# Nanobody substitutions against a DUF5615 domain

The target is a bacterial DUF5615 domain-containing protein. The site is a helical surface with adjoining loops, offering both charged and nonpolar side chains.

Target sequence: MLTMTRFYSNENFPIDLVKQLRQLGYDVLTSYDAGQANQAIEDLKVLEFAHNNSRVVITLNREDFITLHKQGKEHSGIIICKEDRDYQGQADKIHEFISTDINSLKGRLIRIKKQNQKGCVSQVFIVKEY

Starting nanobody (VHH): EVQLQESGGGLVQAGGSLRLSCAASGSTSNIYLMGWYRQAPGKQREVVAVILKTGVSNYVDSVKGRFTISRDNAKNTVYLQMNSLKPEDTAVYYCNVQFRGYVGKEEWGKGTLVTVSS

Co-folded model of the target and the binder:
């Protein structure tokens, strides 16, 4: 990867997941850090703010951000996470993806979700790109 | 601090093969990602291949099917097997390691020259 990935998390993104990403060394700006918490800010404005600051949006809000992406809204990347108490596992999966994906996230939307693996008793995190 | 020592570069005819090695020494316990980059004269340094400690790897399209990255976690050594070499593969090849944690946590080797004659 030729550039460091920086994140912007929107309102209600889990603080424990932010902590895991920061422990991995990522620069994560939260809506609280940006003075935008508790303001019911529209998803388009979240995406615009993140893009203007060269940050990848990281969010639990699946449908609205997929819709914005499919409408062709310009952005610096979107990662949609799963609401899940395995914060370390999800952060580790995000880190694995970014470390091994040799392309920019600009204009791309990925979703981290859990899926059953054949022959396994527990679900694993996987990456889906739209 | 980690030190990286590349070896295996040299002059080879087109269609030939070379194997690059990079041994990491020093404080190696937190090495997470190892990789190879290259820089041809007058061009930007580009990624060639990367590999995680788990073996998960990725390649730039121009080398897929010709190059294979591998690593020996016990020796903290990464390899690049380069087959079917072409003149456009001529470059200085650099070893890179990244540590757990992202920002400011990487080391580079000094590079090894690969020259592929037509």
């Amino acid at each position: 990867m030729l550039t460091m990935t920086r994140f912007y998390s929107n309102e209600n993104f889990p603080i424990d997941l932010v902590k895991q990403l920061r422990q991995l060394g990522y620069d994560v700006l939260t809506s609280y850090d940006a003075g935008q918490a508790n303001q019911a800010i529209e998803d388009l404005k979240v995406l615009e703010f993140a893009h203007n600051n060269s940050r990848v949006v990281i969010t639990l809000n699946r449908e609205d951000f997929i819709t914005l992406h499919k409408q062709g809204k310009e952005h610096s990347g979107i990662i949609i996470c799963k609401e899940d108490r395995d914060y370390q596992g999800q952060a580790d999966k995000i880190h694995e993806f970014i470390s091994t994906d040799i392309n920019s996230l600009k204009g791309r939307l990925i979703r981290i979700k859990k899926q059953n693996q054949k022959g396994c008793v527990s679900q694993v995190f996987i990456v889906k790109e739209y | 601090e980690v030190q990286l020592q590349e070896s295996g570069g040299g002059l080879v005819q087109a269609g030939g093969s070379l194997r690059l090695s990079c041994a990491a020494s020093g404080s190696t316990s937190n090495i997470y990602l190892m990789g190879w980059y290259r820089q041809a004269p007058g061009k930007q340094r580009e990624v060639v291949a990367v590999i995680l400690k788990t073996g998960v790897s990725n390649y730039v399209d121009s080398v897929k099917g010709r190059f294979t990255i591998s690593r020996d976690n016990a020796k903290n050594t990464v390899y690049l097997q380069m087959n079917s070499l072409k003149p456009e593969d001529t470059a200085v090849y650099y070893c890179n390691v990244q540590f757990r944690g992202y920002v400011g946590k990487e080391e580079w080797g000094k590079g090894t020259l690969v020259t592929v004659s037509s």

All structures and binding effects here are computed, not measured, and may be mistaken. Numbering is sequential along each chain, not by an antibody scheme. Substitutions are always in the binder, and each step is compared with the reference, the best design so far.

## Leu52His

Leu52His makes the nanobody far less likely to bind, by the model. Leucine in CDR2 rests against target Glu96 and Thr100, whereas the variant has no reliable pose. A polar ring probably suits this spot poorly, and leucine stays.

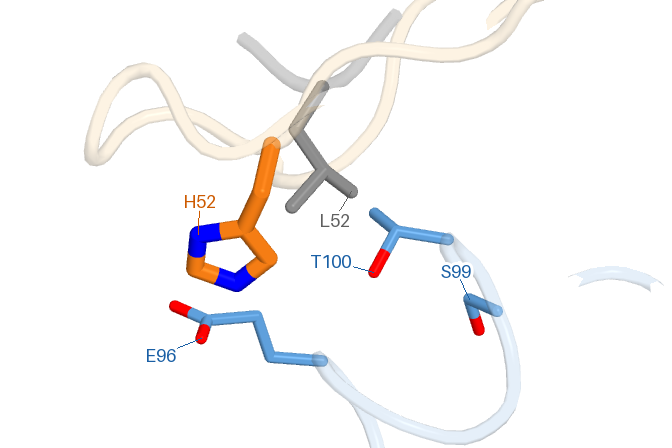
Leu52His near target Glu96, Ser99 and Thr100, with the old side chain gray, the new one orange and target residues blue. These views use one predicted model apiece and draw its polar contacts as dashes; only those that persist from model to model count as bonds in the text.

## Tyr32Phe

With Tyr32Phe, predicted binding is less likely. The CDR1 tyrosine lies against target His95, and removing its hydroxyl leaves the placement uncertain. The site may prefer a ring with a polar group, so tyrosine remains.

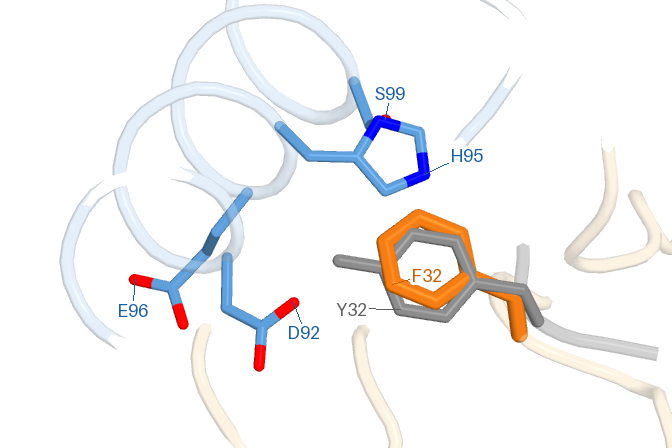
Tyr32Phe beside target Asp92, His95, Glu96 and Ser99.

## Gly101Phe

The model rates Gly101Phe more likely to bind, and it becomes the reference. The CDR3 glycine grazes target Leu24 and Gly25; phenylalanine adds only a light touch on Gln23. These contacts explain little, though replacing glycine may stiffen the loop.

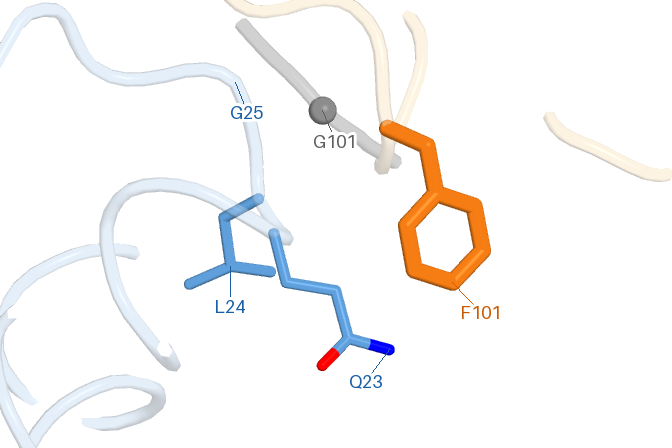
Gly101Phe with target Gln23, Leu24 and Gly25.

## Leu52Val/Arg100Tyr

Leu52Val/Arg100Tyr raises the modelled likelihood of binding, and both substitutions carry forward. Valine keeps leucine's contacts with target Glu96 and Thr100. In CDR3, tyrosine trades arginine's salt bridge to target Asp92 for a hydrogen bond, still meets Leu24, and adds packing and a backbone hydrogen bond with His95. Binder Thr54 now hydrogen-bonds to target Glu96, and binder Val56 leans on it. Neither substitution can be credited alone.

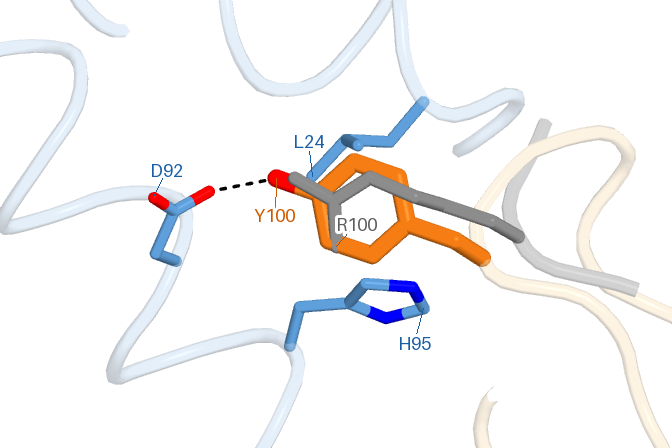
Arg100Tyr among target Leu24, Asp92 and His95.

## Tyr59Phe

Tyr59Phe leaves the design about as likely to bind, by the model. Either ring at this CDR2 position only brushes target Ile102, so the hydroxyl seems unimportant. The reference is unchanged.

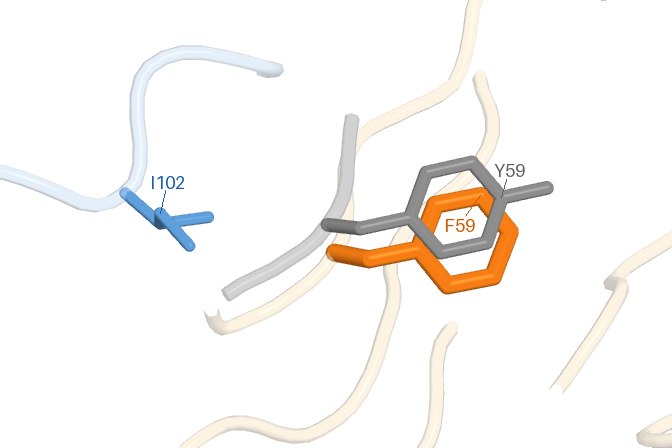
Tyr59Phe near target Ile102.

## Thr54Ile/Tyr100Leu/Gly104Leu

Thr54Ile/Tyr100Leu/Gly104Leu is predicted to be much less likely to bind and is dropped. No dependable pose emerges. The new aliphatic side chains cannot reproduce the hydrogen bonds from binder Thr54 to target Glu96 or binder Tyr100 to target Asp92. Leucine also adds bulk where CDR3 Gly104 skims target Met4. Any of these could contribute.

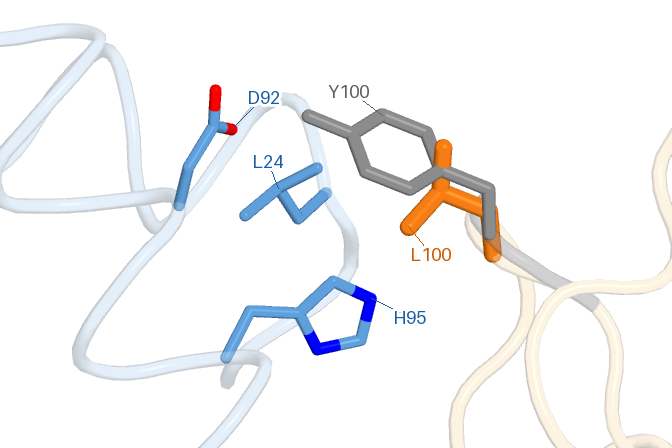
Tyr100Leu, overlaid on the earlier design's pose, with target Leu24, Asp92 and His95.

## Tyr100Thr/Phe101Leu

Binding becomes less likely in the model with Tyr100Thr/Phe101Leu. Threonine hardly reaches target Leu24 and His95 and loses tyrosine's hydrogen bonds. Phenylalanine, which in this reference packs against target Leu24, gives way to a leucine that just grazes Gln23. The smaller side chains apparently cover too little surface, and both rings stay.

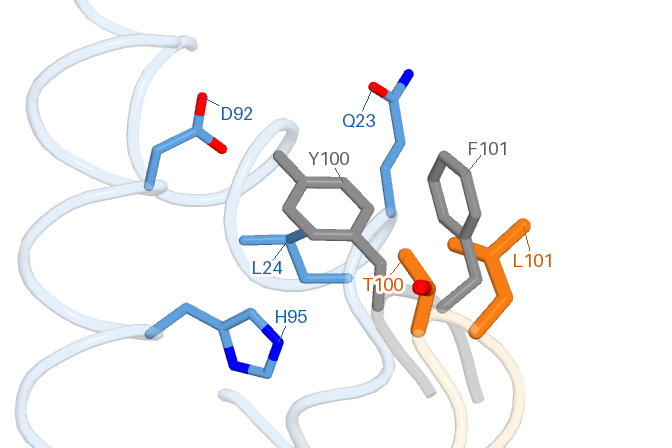
Tyr100Thr/Phe101Leu with target Gln23, Leu24, Asp92 and His95.

## Val52Leu/Phe101Gly

Val52Leu/Phe101Gly restores two starting residues and is far less likely to bind, by the model. Leucine still meets target Glu96 and Thr100, but glycine gives up the packing on Leu24. Binder Thr54 and Val56 lose their contacts with target Glu96, and binder Tyr100 loses its backbone hydrogen bond to His95. Tyr100 thus seems to need support from one or both positions. The reference stands.

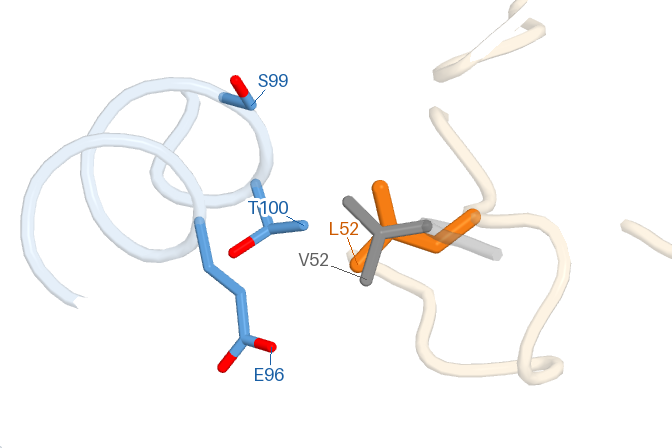
Val52Leu beside target Glu96, Ser99 and Thr100.

## Tyr32Trp/Tyr59Phe

For Tyr32Trp/Tyr59Phe, the model finds binding more likely, making this the reference. Tryptophan keeps the contact with target His95, extends to Glu96 and hydrogen-bonds to Ser99, while binder Tyr100 gains packing on target Asp92. Phe59 still only brushes target Ile102 and was neutral alone, so the larger ring at 32, with its NH donor, probably accounts for the gain.

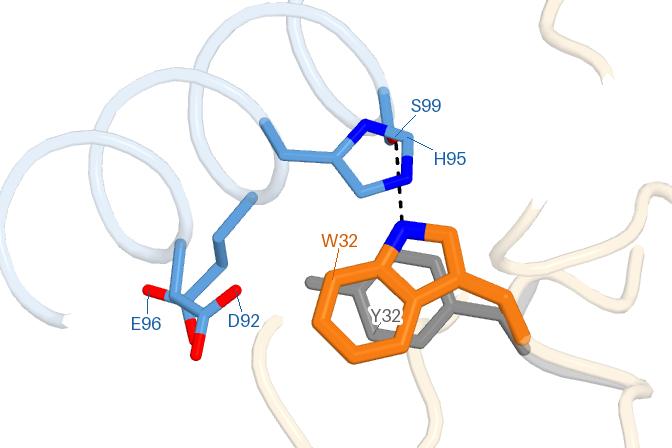
Tyr32Trp with target Asp92, His95, Glu96 and Ser99.

## Thr54Ile

Thr54Ile sharply lowers the predicted likelihood of binding. Threonine hydrogen-bonds to target Glu96, and the variant has no convincing pose. A larger, nonpolar group may be unwelcome beside that carboxylate, so threonine is retained.

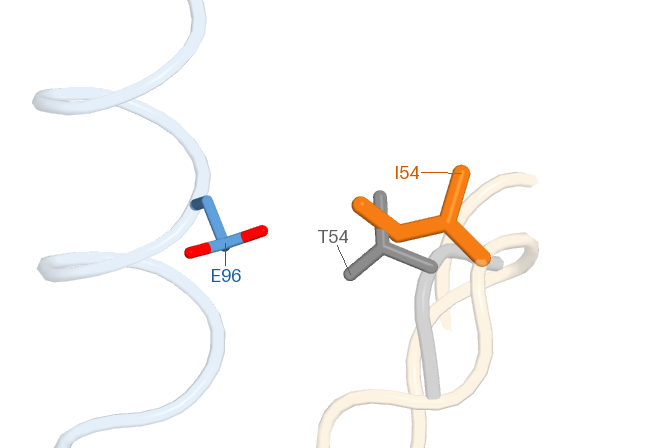
Thr54Ile next to target Glu96.

## Val50Ser

By the model, Val50Ser is much less likely to bind and is discarded. The CDR2 valine sits against target Thr100; with serine, the complex cannot be placed reliably. A small polar side chain probably cannot replace this nonpolar support.

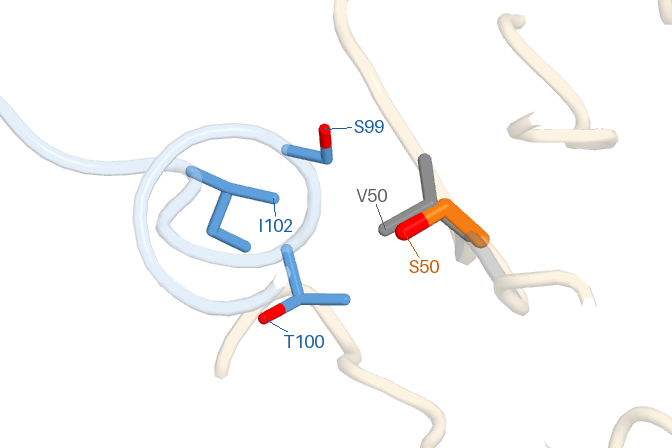
Val50Ser, overlaid on the earlier design's pose, near target Ser99, Thr100 and Ile102.

## Trp32Tyr/Phe59Tyr/Tyr100Pro

Trp32Tyr/Phe59Tyr/Tyr100Pro makes modelled binding far less likely and is not kept. Tyr32 retains only target His95, and position 59 stays marginal. Proline, which has no backbone NH, holds none of Tyr100's contacts with target Leu24, Asp92 and His95. Binder Val103 loses its packing on target Met4 and its backbone bond with Leu24, and binder Asn58 leaves target Ile102. A new contact between binder Gln98 and target Leu2 does not compensate.

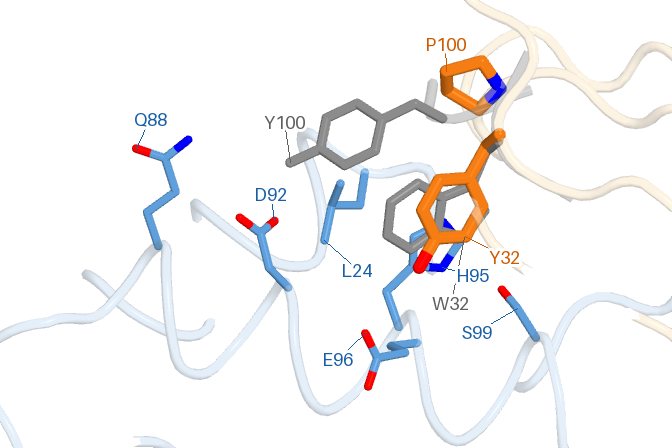
Trp32Tyr and Tyr100Pro with target Leu24, Gln88, Asp92, His95, Glu96 and Ser99.

## Leu33Ile/Val52Ile/Val103Asp

Leu33Ile/Val52Ile/Val103Asp is more likely to bind, by the model, and becomes the reference. The isoleucines preserve existing contacts, CDR1 position 33 with target Ser99 and position 52 with Glu96 and Thr100. Val103 covers target Met4 and Leu24 through Tyr26, but aspartate only skims Met4. Binder Tyr102 now packs on Met4 and makes a backbone bond with Leu24, suggesting that CDR3 shifts.

Binder Trp32 adds packing on target Ser99, and binder Val50 on target Ile102. Binder Trp32, Thr54 and Val56 all lose their Glu96 contacts, so a missing hydrogen bond cannot fully explain Thr54Ile. No single substitution can claim the gain.

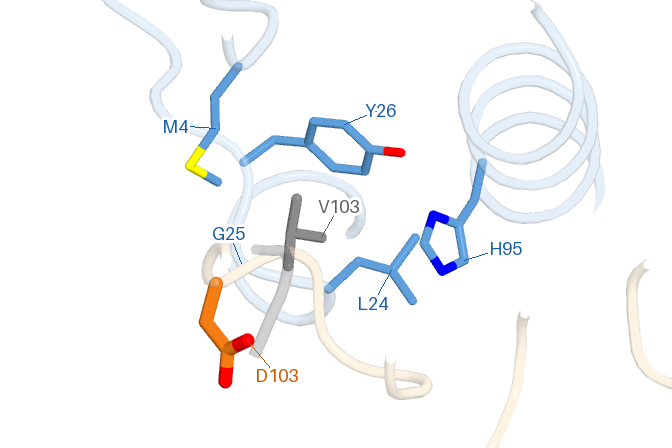
Val103Asp with target Met4, Leu24, Gly25, Tyr26 and His95.

## Tyr102Ile

The model judges Tyr102Ile less likely to bind. The CDR3 tyrosine packs against target Met4, Thr5, Gly25, Tyr26 and Ile98 and hydrogen-bonds to the Thr5 backbone. Isoleucine keeps Gly25, Tyr26 and the Leu24 backbone bond, but otherwise meets Leu2, Thr3 and His95. It presumably lacks tyrosine's reach and hydroxyl, and is not adopted.

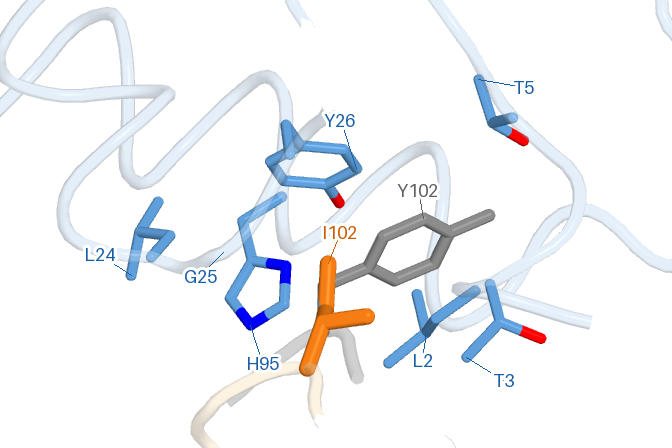
Tyr102Ile among target Leu2, Thr3, Thr5, Leu24, Gly25, Tyr26 and His95.

## Tyr102Leu

With Tyr102Leu, the predicted chance of binding falls. Leucine keeps the backbone bond with target Leu24 and touches Gly25, Tyr26 and His95, but misses Met4, Thr5 and Ile98. Gains elsewhere, including a hydrogen bond from binder Tyr100 to target Asp92, apparently do not offset this. Tyrosine stays.

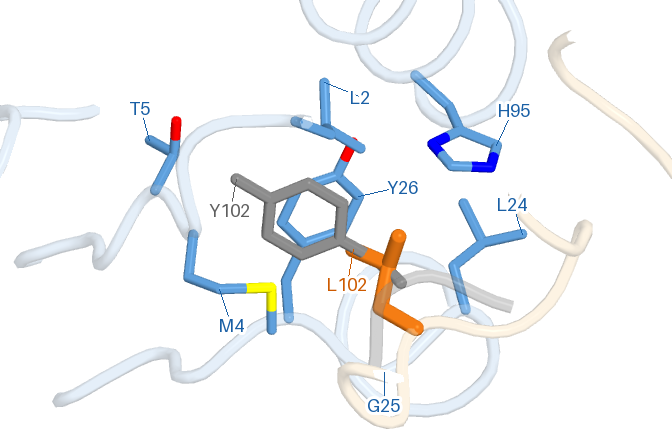
Tyr102Leu with target Leu2, Met4, Thr5, Leu24, Gly25, Tyr26 and His95.

## Tyr102Asn/Glu106Trp

Tyr102Asn/Glu106Trp comes out less likely to bind in the model and is set aside. Asparagine retains only target Tyr26 and the Leu24 backbone bond. CDR3 Glu106 has no lasting target contact, whereas Trp106 and binder Trp108 both reach target Leu2. Losing tyrosine plausibly outweighs this, though the two effects are not separated.

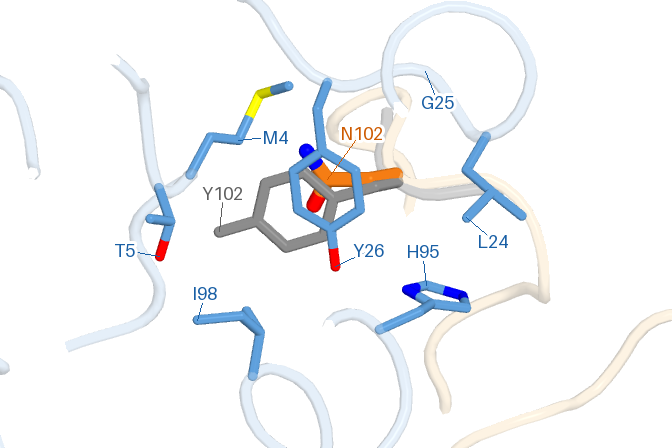
Tyr102Asn with target Met4, Thr5, Leu24, Gly25, Tyr26, His95 and Ile98.

## The resulting design

The best design overall carries Tyr32Trp/Leu33Ile/Leu52Ile/Tyr59Phe/Arg100Tyr/Gly101Phe/Val103Asp. By the model, it is far more likely to bind than the starting nanobody, and its interface is confidently predicted.

Final sequence: EVQLQESGGGLVQAGGSLRLSCAASGSTSNIWIMGWYRQAPGKQREVVAVIIKTGVSNFVDSVKGRFTISRDNAKNTVYLQMNSLKPEDTAVYYCNVQFYFYDGKEEWGKGTLVTVSS

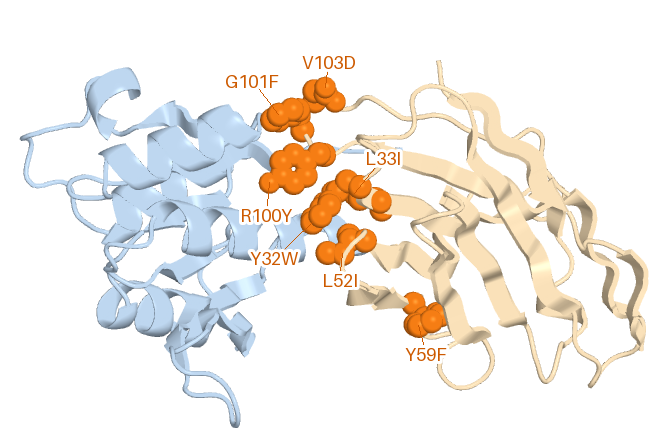
The whole final complex, with the target pale blue, the binder pale orange and side chains that differ from the start as orange spheres.

## What this target wants from a binder

The predictions favor aromatic side chains at the main contacts. Binder Trp32 covers target His95 and hydrogen-bonds to Ser99, binder Tyr100 spans target Leu24 and His95, and binder Phe101 adds to the packing on Leu24. Binder Tyr102 reaches target Met4, Tyr26 and Ile98 while hydrogen-bonding to the Thr5 and Leu24 backbone.

Across target Ser99, Thr100 and Ile102, the favored surface is aliphatic: binder Ile33, framework Val47, Val50, Ile52 and Val56, with Asn58 hydrogen-bonding to the target Thr100 backbone. Position 59 accepts tyrosine or phenylalanine, and a salt bridge to target Asp92 appears dispensable.

The model disfavors serine at binder position 50, histidine at 52, isoleucine at 54 and phenylalanine at 32. Every design that gives up an aromatic ring at 100, 101 or 102 is also predicted to be less likely to bind.